Side chain changes in a nanobody against a LysR family regulator

The target is a LysR family transcriptional regulator from Gammaproteobacteria.

Target sequence, possibly a single domain of the protein: MSSKKILQEPAARYFLEVVRSGSISEAASRLNVASSAISRQIAKLEASLDTLLFERTARGMQPSAAGELLAAYALRVQMDSDRLFR

Starting nanobody, numbered sequentially along the chain: QVQLVETGGGLVQTGGSLRLSCKASGRTDSIRQVGWFRQAPGKERDFVAKIMLKINLATYADSVKGRFTISRDNASNMVYLLMNNLKPEDTAVYYCAAQDFSGSPFERPENYDYWGQGTQVTVSS

Predicted structure:
Amino acid sequence: MSSKKILQEPAARYFLEVVRSGSISEAASRLNVASSAISRQIAKLEASLDTLLFERTARGMQPSAAGELLAAYALRVQMDSDRLFR
Amino acid sequence: QVQLVETGGGLVQTGGSLRLSCKASGRTDSIRQVGWFRQAPGKERDFVAKIMLKINLATYADSVKGRFTISRDNASNMVYLLMNNLKPEDTAVYYCAAQDFSGSPFERPENYDYWGQGTQVTVSS
């Protein structure tokens, strides 16, 4: 299973914004997209990885251990991409 | 129980730089993210920046993007805010704050569990 194939745009942006803001609705607002679009992308990622990327709590959504690993990977790809196109 | 102490505030000229430090002590193993807020006289506490400690993910308010950098040192339980190209509107008391979770709106001060006493930053013309 290739991480590049799984974590393609817009999934990477949507996923990182949920990690950053702790909520799908906040992420949707910041990205100016529908909450359902973000939910679908996260559900697809979780299905592809056969694991949950977030833990839902009374105070919000925080990344699971797998979510933290994926976030670190996505950030590294984003940083490498920024260096390449600057 | 977590205690936060800010240091590094002071007087600086417009265009200058300053680095704030936030030292955490006590039961710090539960802290998931640390943020910086600021409060000018007569205003509410405004979000400045935060960092998620486990993945080292920084987030900034639009007003400080490109000028401020938040970072951490795990070994010393220190979080830093490097402030470059300072402007008079950056004048405020700066507070560090910590959450023992990372799943809530991060810009709202009421979602942070622990707060420092604050350090004054004054940017002169």

Every structure and every shift in binding described here comes from computation, not from measurement.

The first variant changes binder Lys54 to Val in CDR2 and Ser104 to Leu in CDR3, and is predicted to be neutral relative to the baseline, the best design so far. Lys54 forms a salt bridge with target Glu68, whereas valine only rests against it, and position 104 just grazes the target either way. New hydrogen bonds from binder Ala58 and Thr59 to target Arg20 may offset the lost charge pair. The starting design remains the baseline.

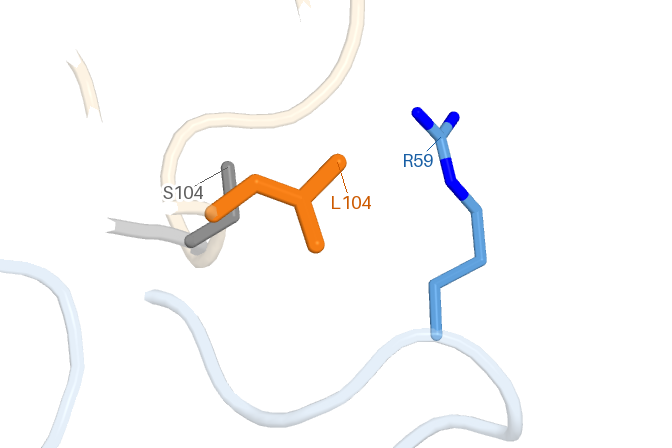
Ser104 to Leu near target Arg59, with the old side chain in gray, the new one in orange and the target in blue. Here and below, any dashes link polar atoms that lie close in one sampled model; the text counts only contacts that most of the models share.

Changing Thr59 to Ile in the binder's CDR2 is predicted to be severely damaging, and is not kept. Threonine lies against Arg20 on a target helix, while the variant cannot be placed reliably on the target. Both side chains branch at the beta carbon, but isoleucine is larger and has no hydroxyl, which suggests that this spot suits a small polar residue.

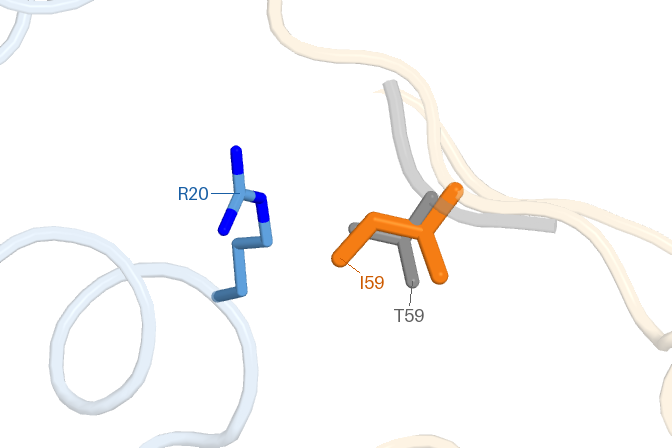
Thr59 to Ile beside target Arg20.

Phe106 to Tyr, in CDR3, is predicted to be tolerated, with no gain over the baseline. Phenylalanine sits against target Arg20, Ser21 and Arg30. Tyrosine adds a hydrogen bond to Arg30 but gives up the contact with Arg20. A new hydrogen bond often earns little, because both partners must first shed water. Phe106 stays.

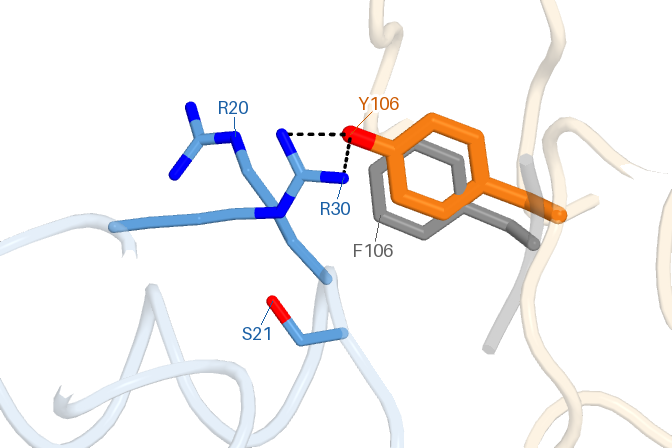
Phe106 to Tyr among target Arg20, Ser21 and Arg30.

With Met52 to Phe and Ile55 to Leu, both in CDR2, the modelled interface deteriorates sharply. In the baseline, Met52 nestles against target Val19 and Pro63, and Ile55 against target Glu68. The variant has no dependable binding geometry. Since both changes preserve hydrophobicity, shape is the likelier problem, though either the rigid ring or the shifted branch could be responsible. Neither is kept.

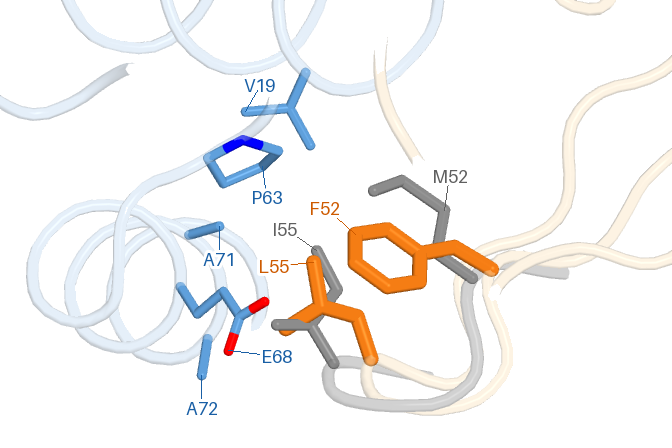
Met52 to Phe and Ile55 to Leu, with target Val19, Pro63, Glu68, Ala71 and Ala72.

A variant carrying Arg32 to Phe in CDR1 and Phe101 to Leu in CDR3 is predicted to bind worse and is set aside. Arg32 makes a salt bridge to target Glu68, which phenylalanine cannot do, and Phe101 leans on Arg59 in a target loop. The variant's placement is uncertain, so its contacts cannot show which change matters.

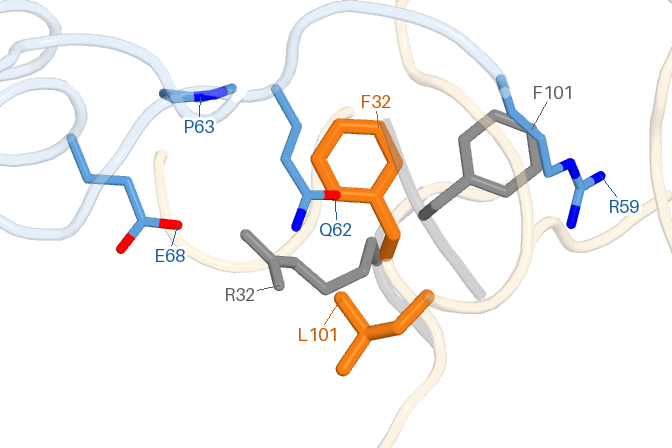
Arg32 to Phe and Phe101 to Leu, overlaid on the earlier design's pose, with target Arg59, Gln62, Pro63 and Glu68.

For Ala58 to Leu in CDR2 together with Ser104 to Gly in CDR3, the predicted effect is positive. Position 58 only brushes target Arg20 before and after. Position 104 stays at the edge of target Ser21 and Gly22, trading a faint contact with Arg59 for one with Met61, and binder Arg32 loses its salt bridge to target Glu68. These contacts do not explain the gain, although glycine may let the loop bend more comfortably. Both changes enter the baseline.

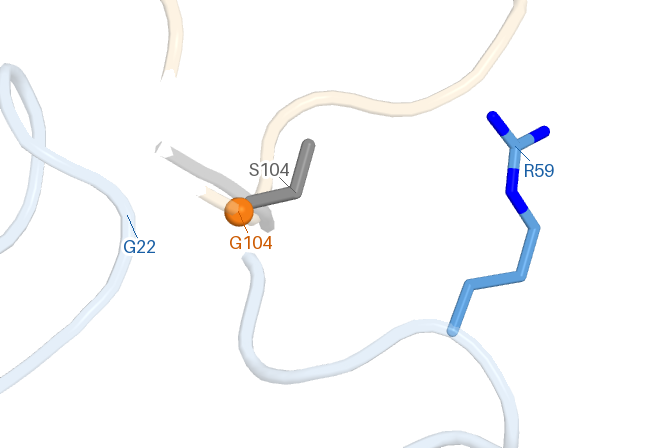
Ser104 to Gly near target Gly22 and Arg59.

Ile55 to Lys with Gly104 to His is predicted to be strongly deleterious. In the baseline, binder Ile55 rests on Glu68 and Ala71 of a target helix, and Gly104 skims the surface. Lysine might seem a natural partner for the glutamate, yet no convincing complex emerges. Lost nonpolar contact at 55 or a poorly fitting ring at 104 could each account for this, and both changes are dropped.

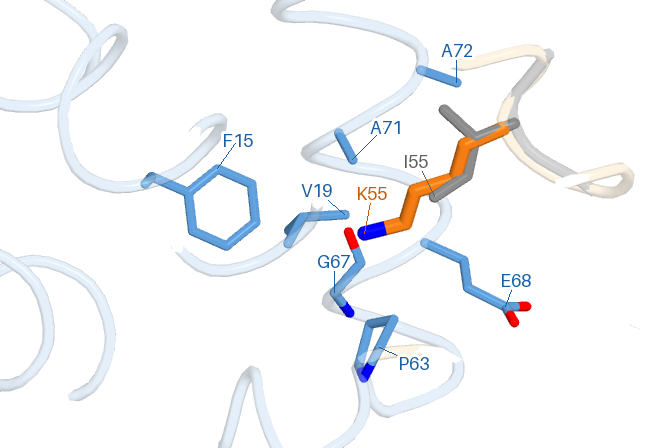
Ile55 to Lys, overlaid on the earlier design's pose, with target residues including Val19, Glu68 and Ala71.

When Asp100 to Glu is combined with Gly104 to Ser in CDR3, the modelled interface deteriorates. Aspartate forms a salt bridge with target Arg59, but the longer glutamate finds no lasting partner despite its identical charge. Binder Arg32 regains its bridge to target Glu68, and binder Asn111 a backbone hydrogen bond to target Arg59, without rescuing the variant. Because serine also undoes an accepted change, the loss cannot be assigned to position 100 alone. The baseline stands.

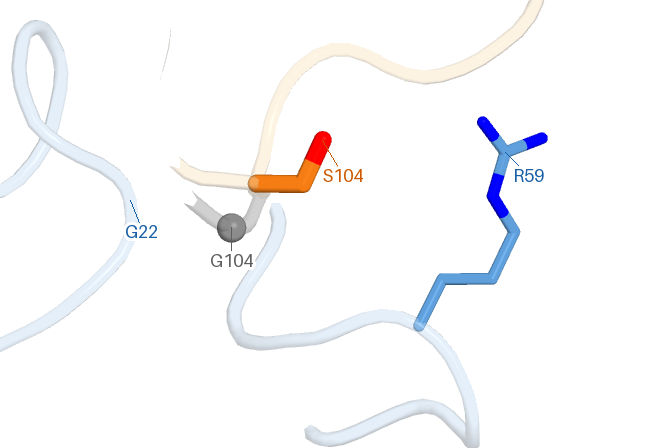
Gly104 to Ser near target Gly22 and Arg59.

On its own, binder Phe101 to Glu is predicted to be neutral. The ring spreads over target Thr57, Arg59, Gly60 and Gln62, whereas Glu101 makes a backbone hydrogen bond to Arg59. Elsewhere, binder Arg32 reaches target Gln62 and Glu68, binder Ser102 gains a backbone hydrogen bond to target Thr57, and binder Asp100 loses its salt bridge. New polar contacts seem to balance what is lost, and Phe101 is retained.

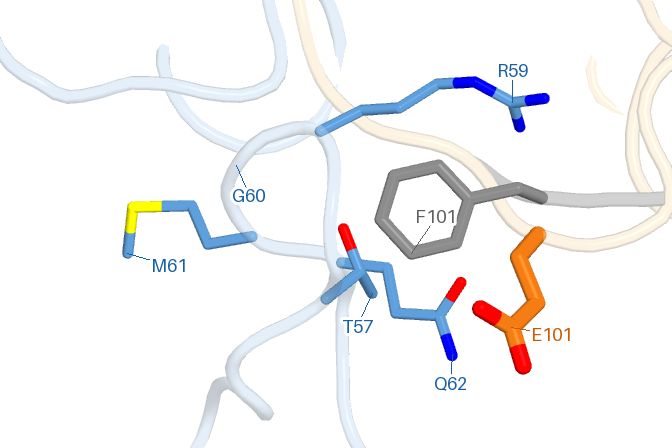
Phe101 to Glu against target Thr57, Arg59, Gly60, Met61 and Gln62.

The CDR3 pair Ser102 to Asn and Phe106 to Tyr leaves predicted binding about the same. Ser102 has a backbone hydrogen bond to target Gln62, which gives way to glancing contacts with target Met61, Gln62, Pro63 and Glu68. Tyr106 again hydrogen bonds to target Arg30, and here also lies against Arg20. A small loss and a small gain may cancel, and neither change is adopted.

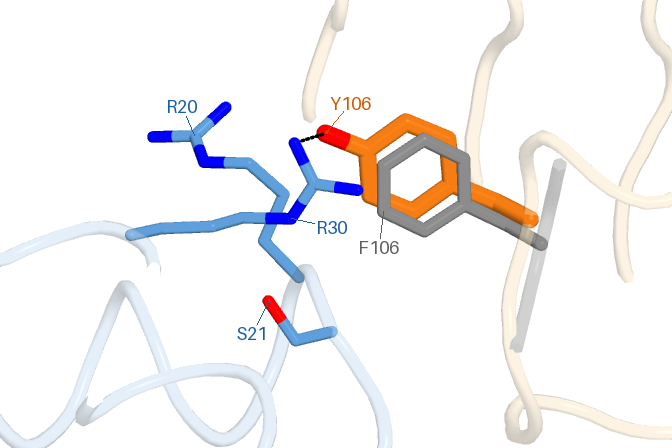
Phe106 to Tyr with target Arg20, Ser21 and Arg30.

The predicted effect of binder Met52 to Ile is negative. Both residues touch target Val19, and binder Asn111 even gains a backbone hydrogen bond to target Arg59, so the contacts offer no clear cause. One inference is that a flexible, unbranched chain settles against Val19 more easily than one that branches next to the backbone. Methionine stays.

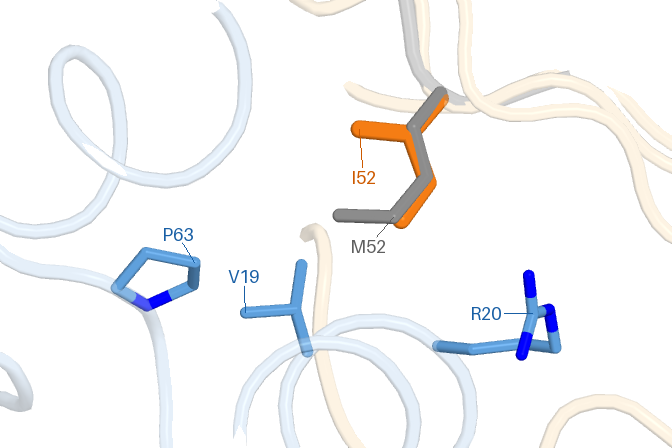
Met52 to Ile near target Val19, Arg20 and Pro63.

A binder with Thr59 to Tyr and Phe101 to Lys is predicted to bind far worse, and is discarded. It has no trustworthy pose, so any explanation rests on the baseline. Tyrosine puts a large ring where threonine fits against target Arg20, and lysine brings positive charge to where phenylalanine covers target Arg59. Crowding, repulsion or both could be at work.

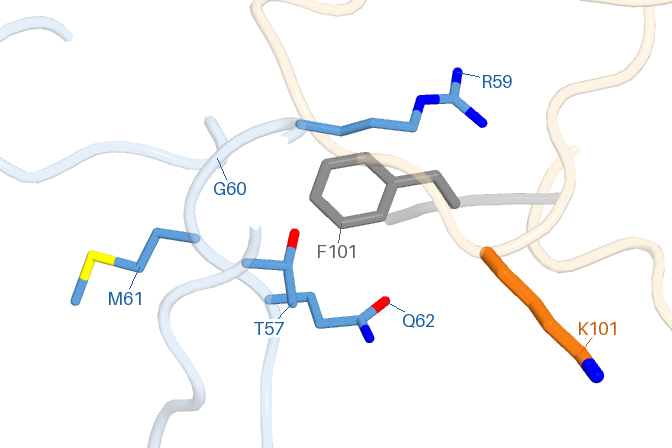
Phe101 to Lys, overlaid on the earlier design's pose, with target Thr57, Arg59, Gly60, Met61 and Gln62.

Ile55 to Met in CDR2 with Gly103 to Gln in CDR3 is predicted to be highly damaging. Methionine keeps the contacts with target Glu68 and Ala71 and adds Val19. Where Gly103 only skirts target Gly22, Met61 and Gln62, glutamine presses on Arg59. Binder Phe101 comes off target Gly60, while binder Arg32 regains its salt bridge. A side chain at 103 may disturb the loop, though the effects cannot be separated. Added contacts need not mean a better fit, and the baseline is unchanged.

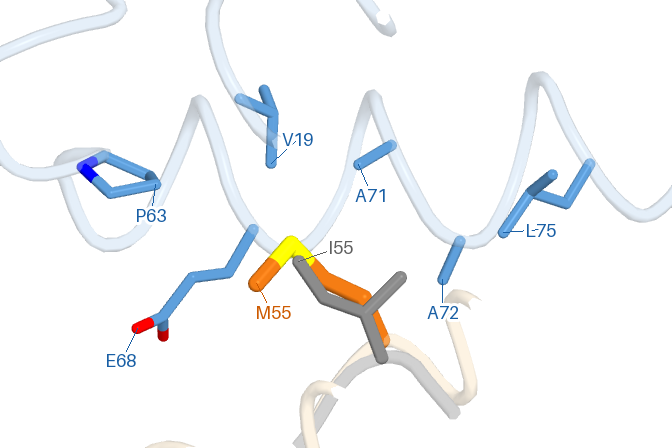
Ile55 to Met with target residues including Val19, Glu68 and Ala71.

With Pro105 to Arg in CDR3, the modelled interface improves. Proline has no persistent contact with the target, but arginine lies along Glu26 on a target helix and forms a salt bridge with it. The long, positive side chain probably helps by reaching an acidic partner that proline cannot use. The gain comes even though binder Asp100 loses its bridge to target Arg59, and Arg105 joins the baseline.

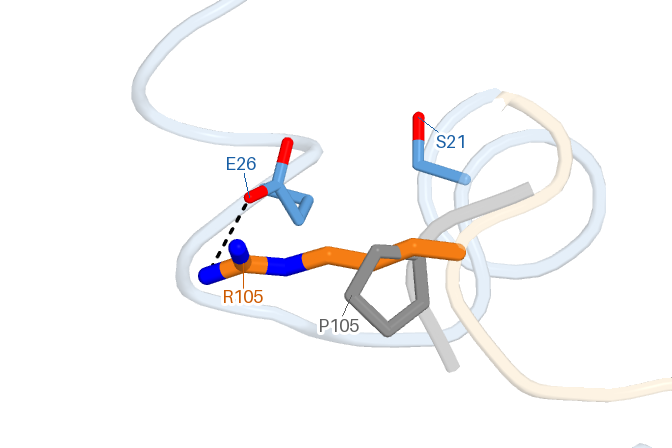
Pro105 to Arg beside target Ser21 and Glu26.

Changing Arg32 to Lys in CDR1 is predicted to be neutral. In this baseline the arginine has no stable hold on the target, and neither does lysine. Binder Lys54 gains a salt bridge to target Glu68, while binder Glu107 comes near the like charge of target Glu26, shifts that may offset each other. Arg32 remains.

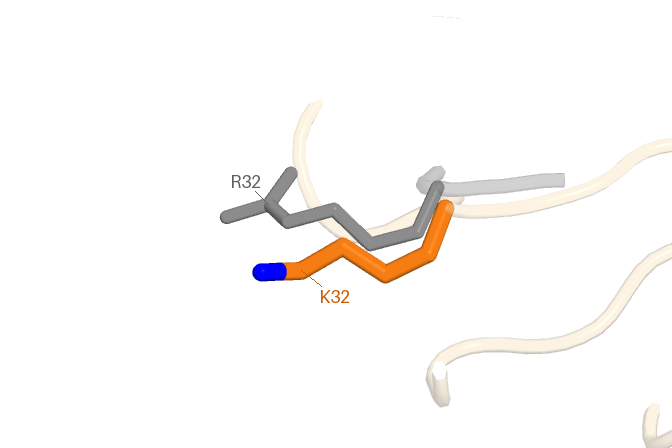
Arg32 to Lys, with no target residue close enough to draw.

For Gln99 to Met with Gly103 to Arg, both in CDR3, the predicted effect is strongly negative. Position 99 gives up only a faint contact with target Arg59, but Arg103 puts a positive charge close to that same arginine. Binder Ser102 loses its hydrogen bond to target Gln62, and binder Phe106 leaves target Ser21. Repulsion and bulk at 103 plausibly displace the loop, although Met99 may contribute. Neither change is kept.

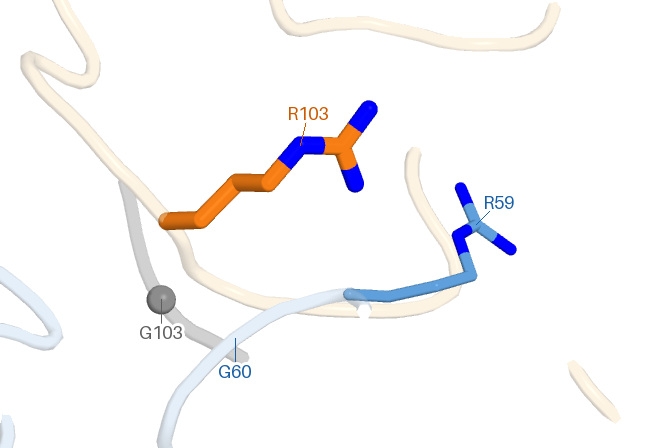
Gly103 to Arg near target Arg59 and Gly60, with the old binder overlaid on the new pose.

Ile31 to Leu in CDR1 with Asn56 to Gly in CDR2 is predicted to be beneficial. Neither residue at 31 engages the target consistently, and position 56 only grazes target Leu75 before and after. Binder Ser102 now rests against target Pro63. The benefit may be indirect, perhaps through easier turning of CDR2 at glycine, but neither change can be credited alone. Both pass into the baseline.

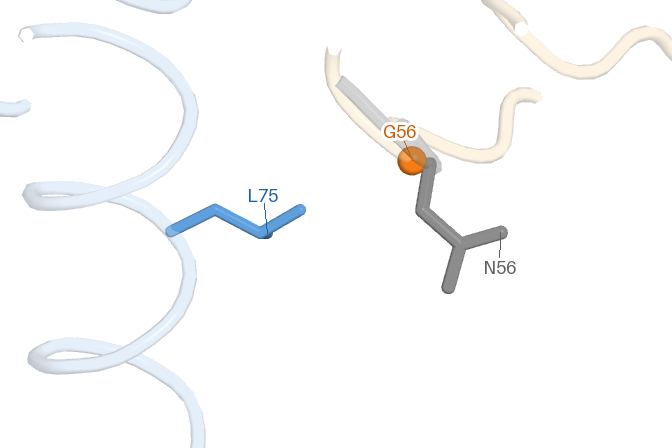
Asn56 to Gly near target Leu75.

Binder Met52 to Gln with Phe106 to Tyr is predicted to be tolerated, without advantage. Glutamine, similar in reach to methionine and also unbranched near the backbone, keeps the contact with target Val19 and adds a hydrogen bond to its backbone. Tyrosine preserves the contacts with target Arg20, Ser21 and Arg30 and hydrogen bonds to Arg30. Shape thus seems to matter more than hydrophobicity at 52. The baseline holds.

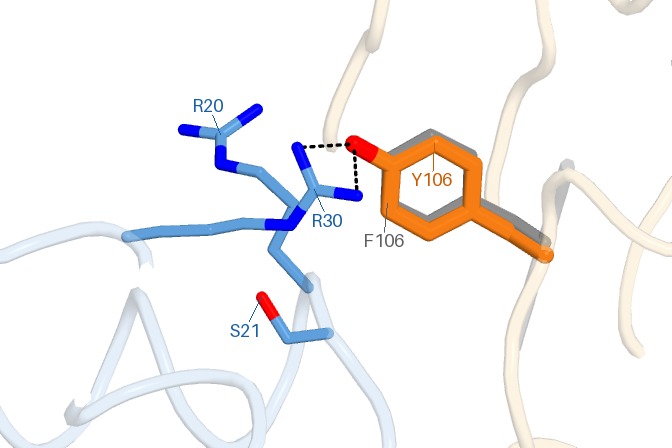
Phe106 to Tyr alongside target Arg20, Ser21 and Arg30.

The best design overall carries Ile31 to Leu, Asn56 to Gly, Ala58 to Leu, Ser104 to Gly and Pro105 to Arg. It is predicted to bind far better than the starting nanobody, and its interface is modelled with confidence.

Final sequence: QVQLVETGGGLVQTGGSLRLSCKASGRTDSLRQVGWFRQAPGKERDFVAKIMLKIGLLTYADSVKGRFTISRDNASNMVYLLMNNLKPEDTAVYYCAAQDFSGGRFERPENYDYWGQGTQVTVSS

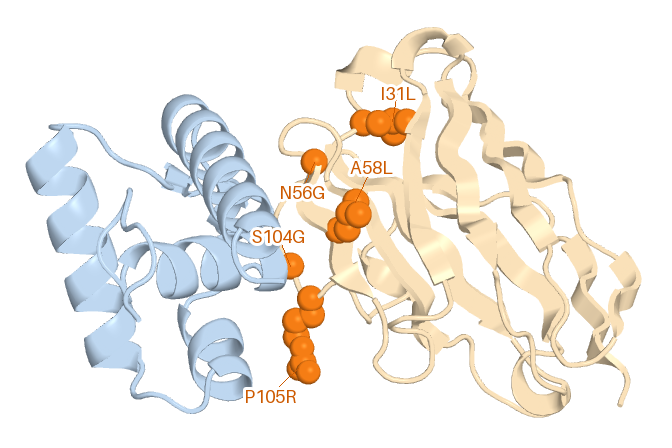
The whole final complex, with the target in pale blue, the binder in pale orange and side chains that differ from the start as orange spheres.

The predictions favor an interface carried by CDR2 and CDR3. In CDR2, Lys50, Leu57, the backbone of Leu58 and a small polar Thr59 gather around target Arg20. Binder position 52 suits a flexible chain, methionine or glutamine, against target Val19, and every variant that replaces binder Ile55, which lies on target Glu68 and Ala71, fares much worse, though always with a second change.

In CDR3, the predictions favor Arg105 opposite target Glu26, Glu107 opposite target Arg30, and an aromatic ring at 106 across target Arg20, Ser21 and Arg30. Binder Phe101, Asn111 and Asp113 engage target Arg59, with glutamate tolerated at 101, while binder Ser102 meets target Gln62 and Pro63. Glycines at binder positions 56 and 104 each belong to a favorable pair, but only Arg105 shows a predicted benefit in isolation.

The models argue against a larger side chain at binder position 59 and beta branching at 52. Less directly, since the evidence comes from paired changes, they also discourage lengthening Asp100, replacing Gly103 with a bulky residue, and bringing positive charge near target Arg59.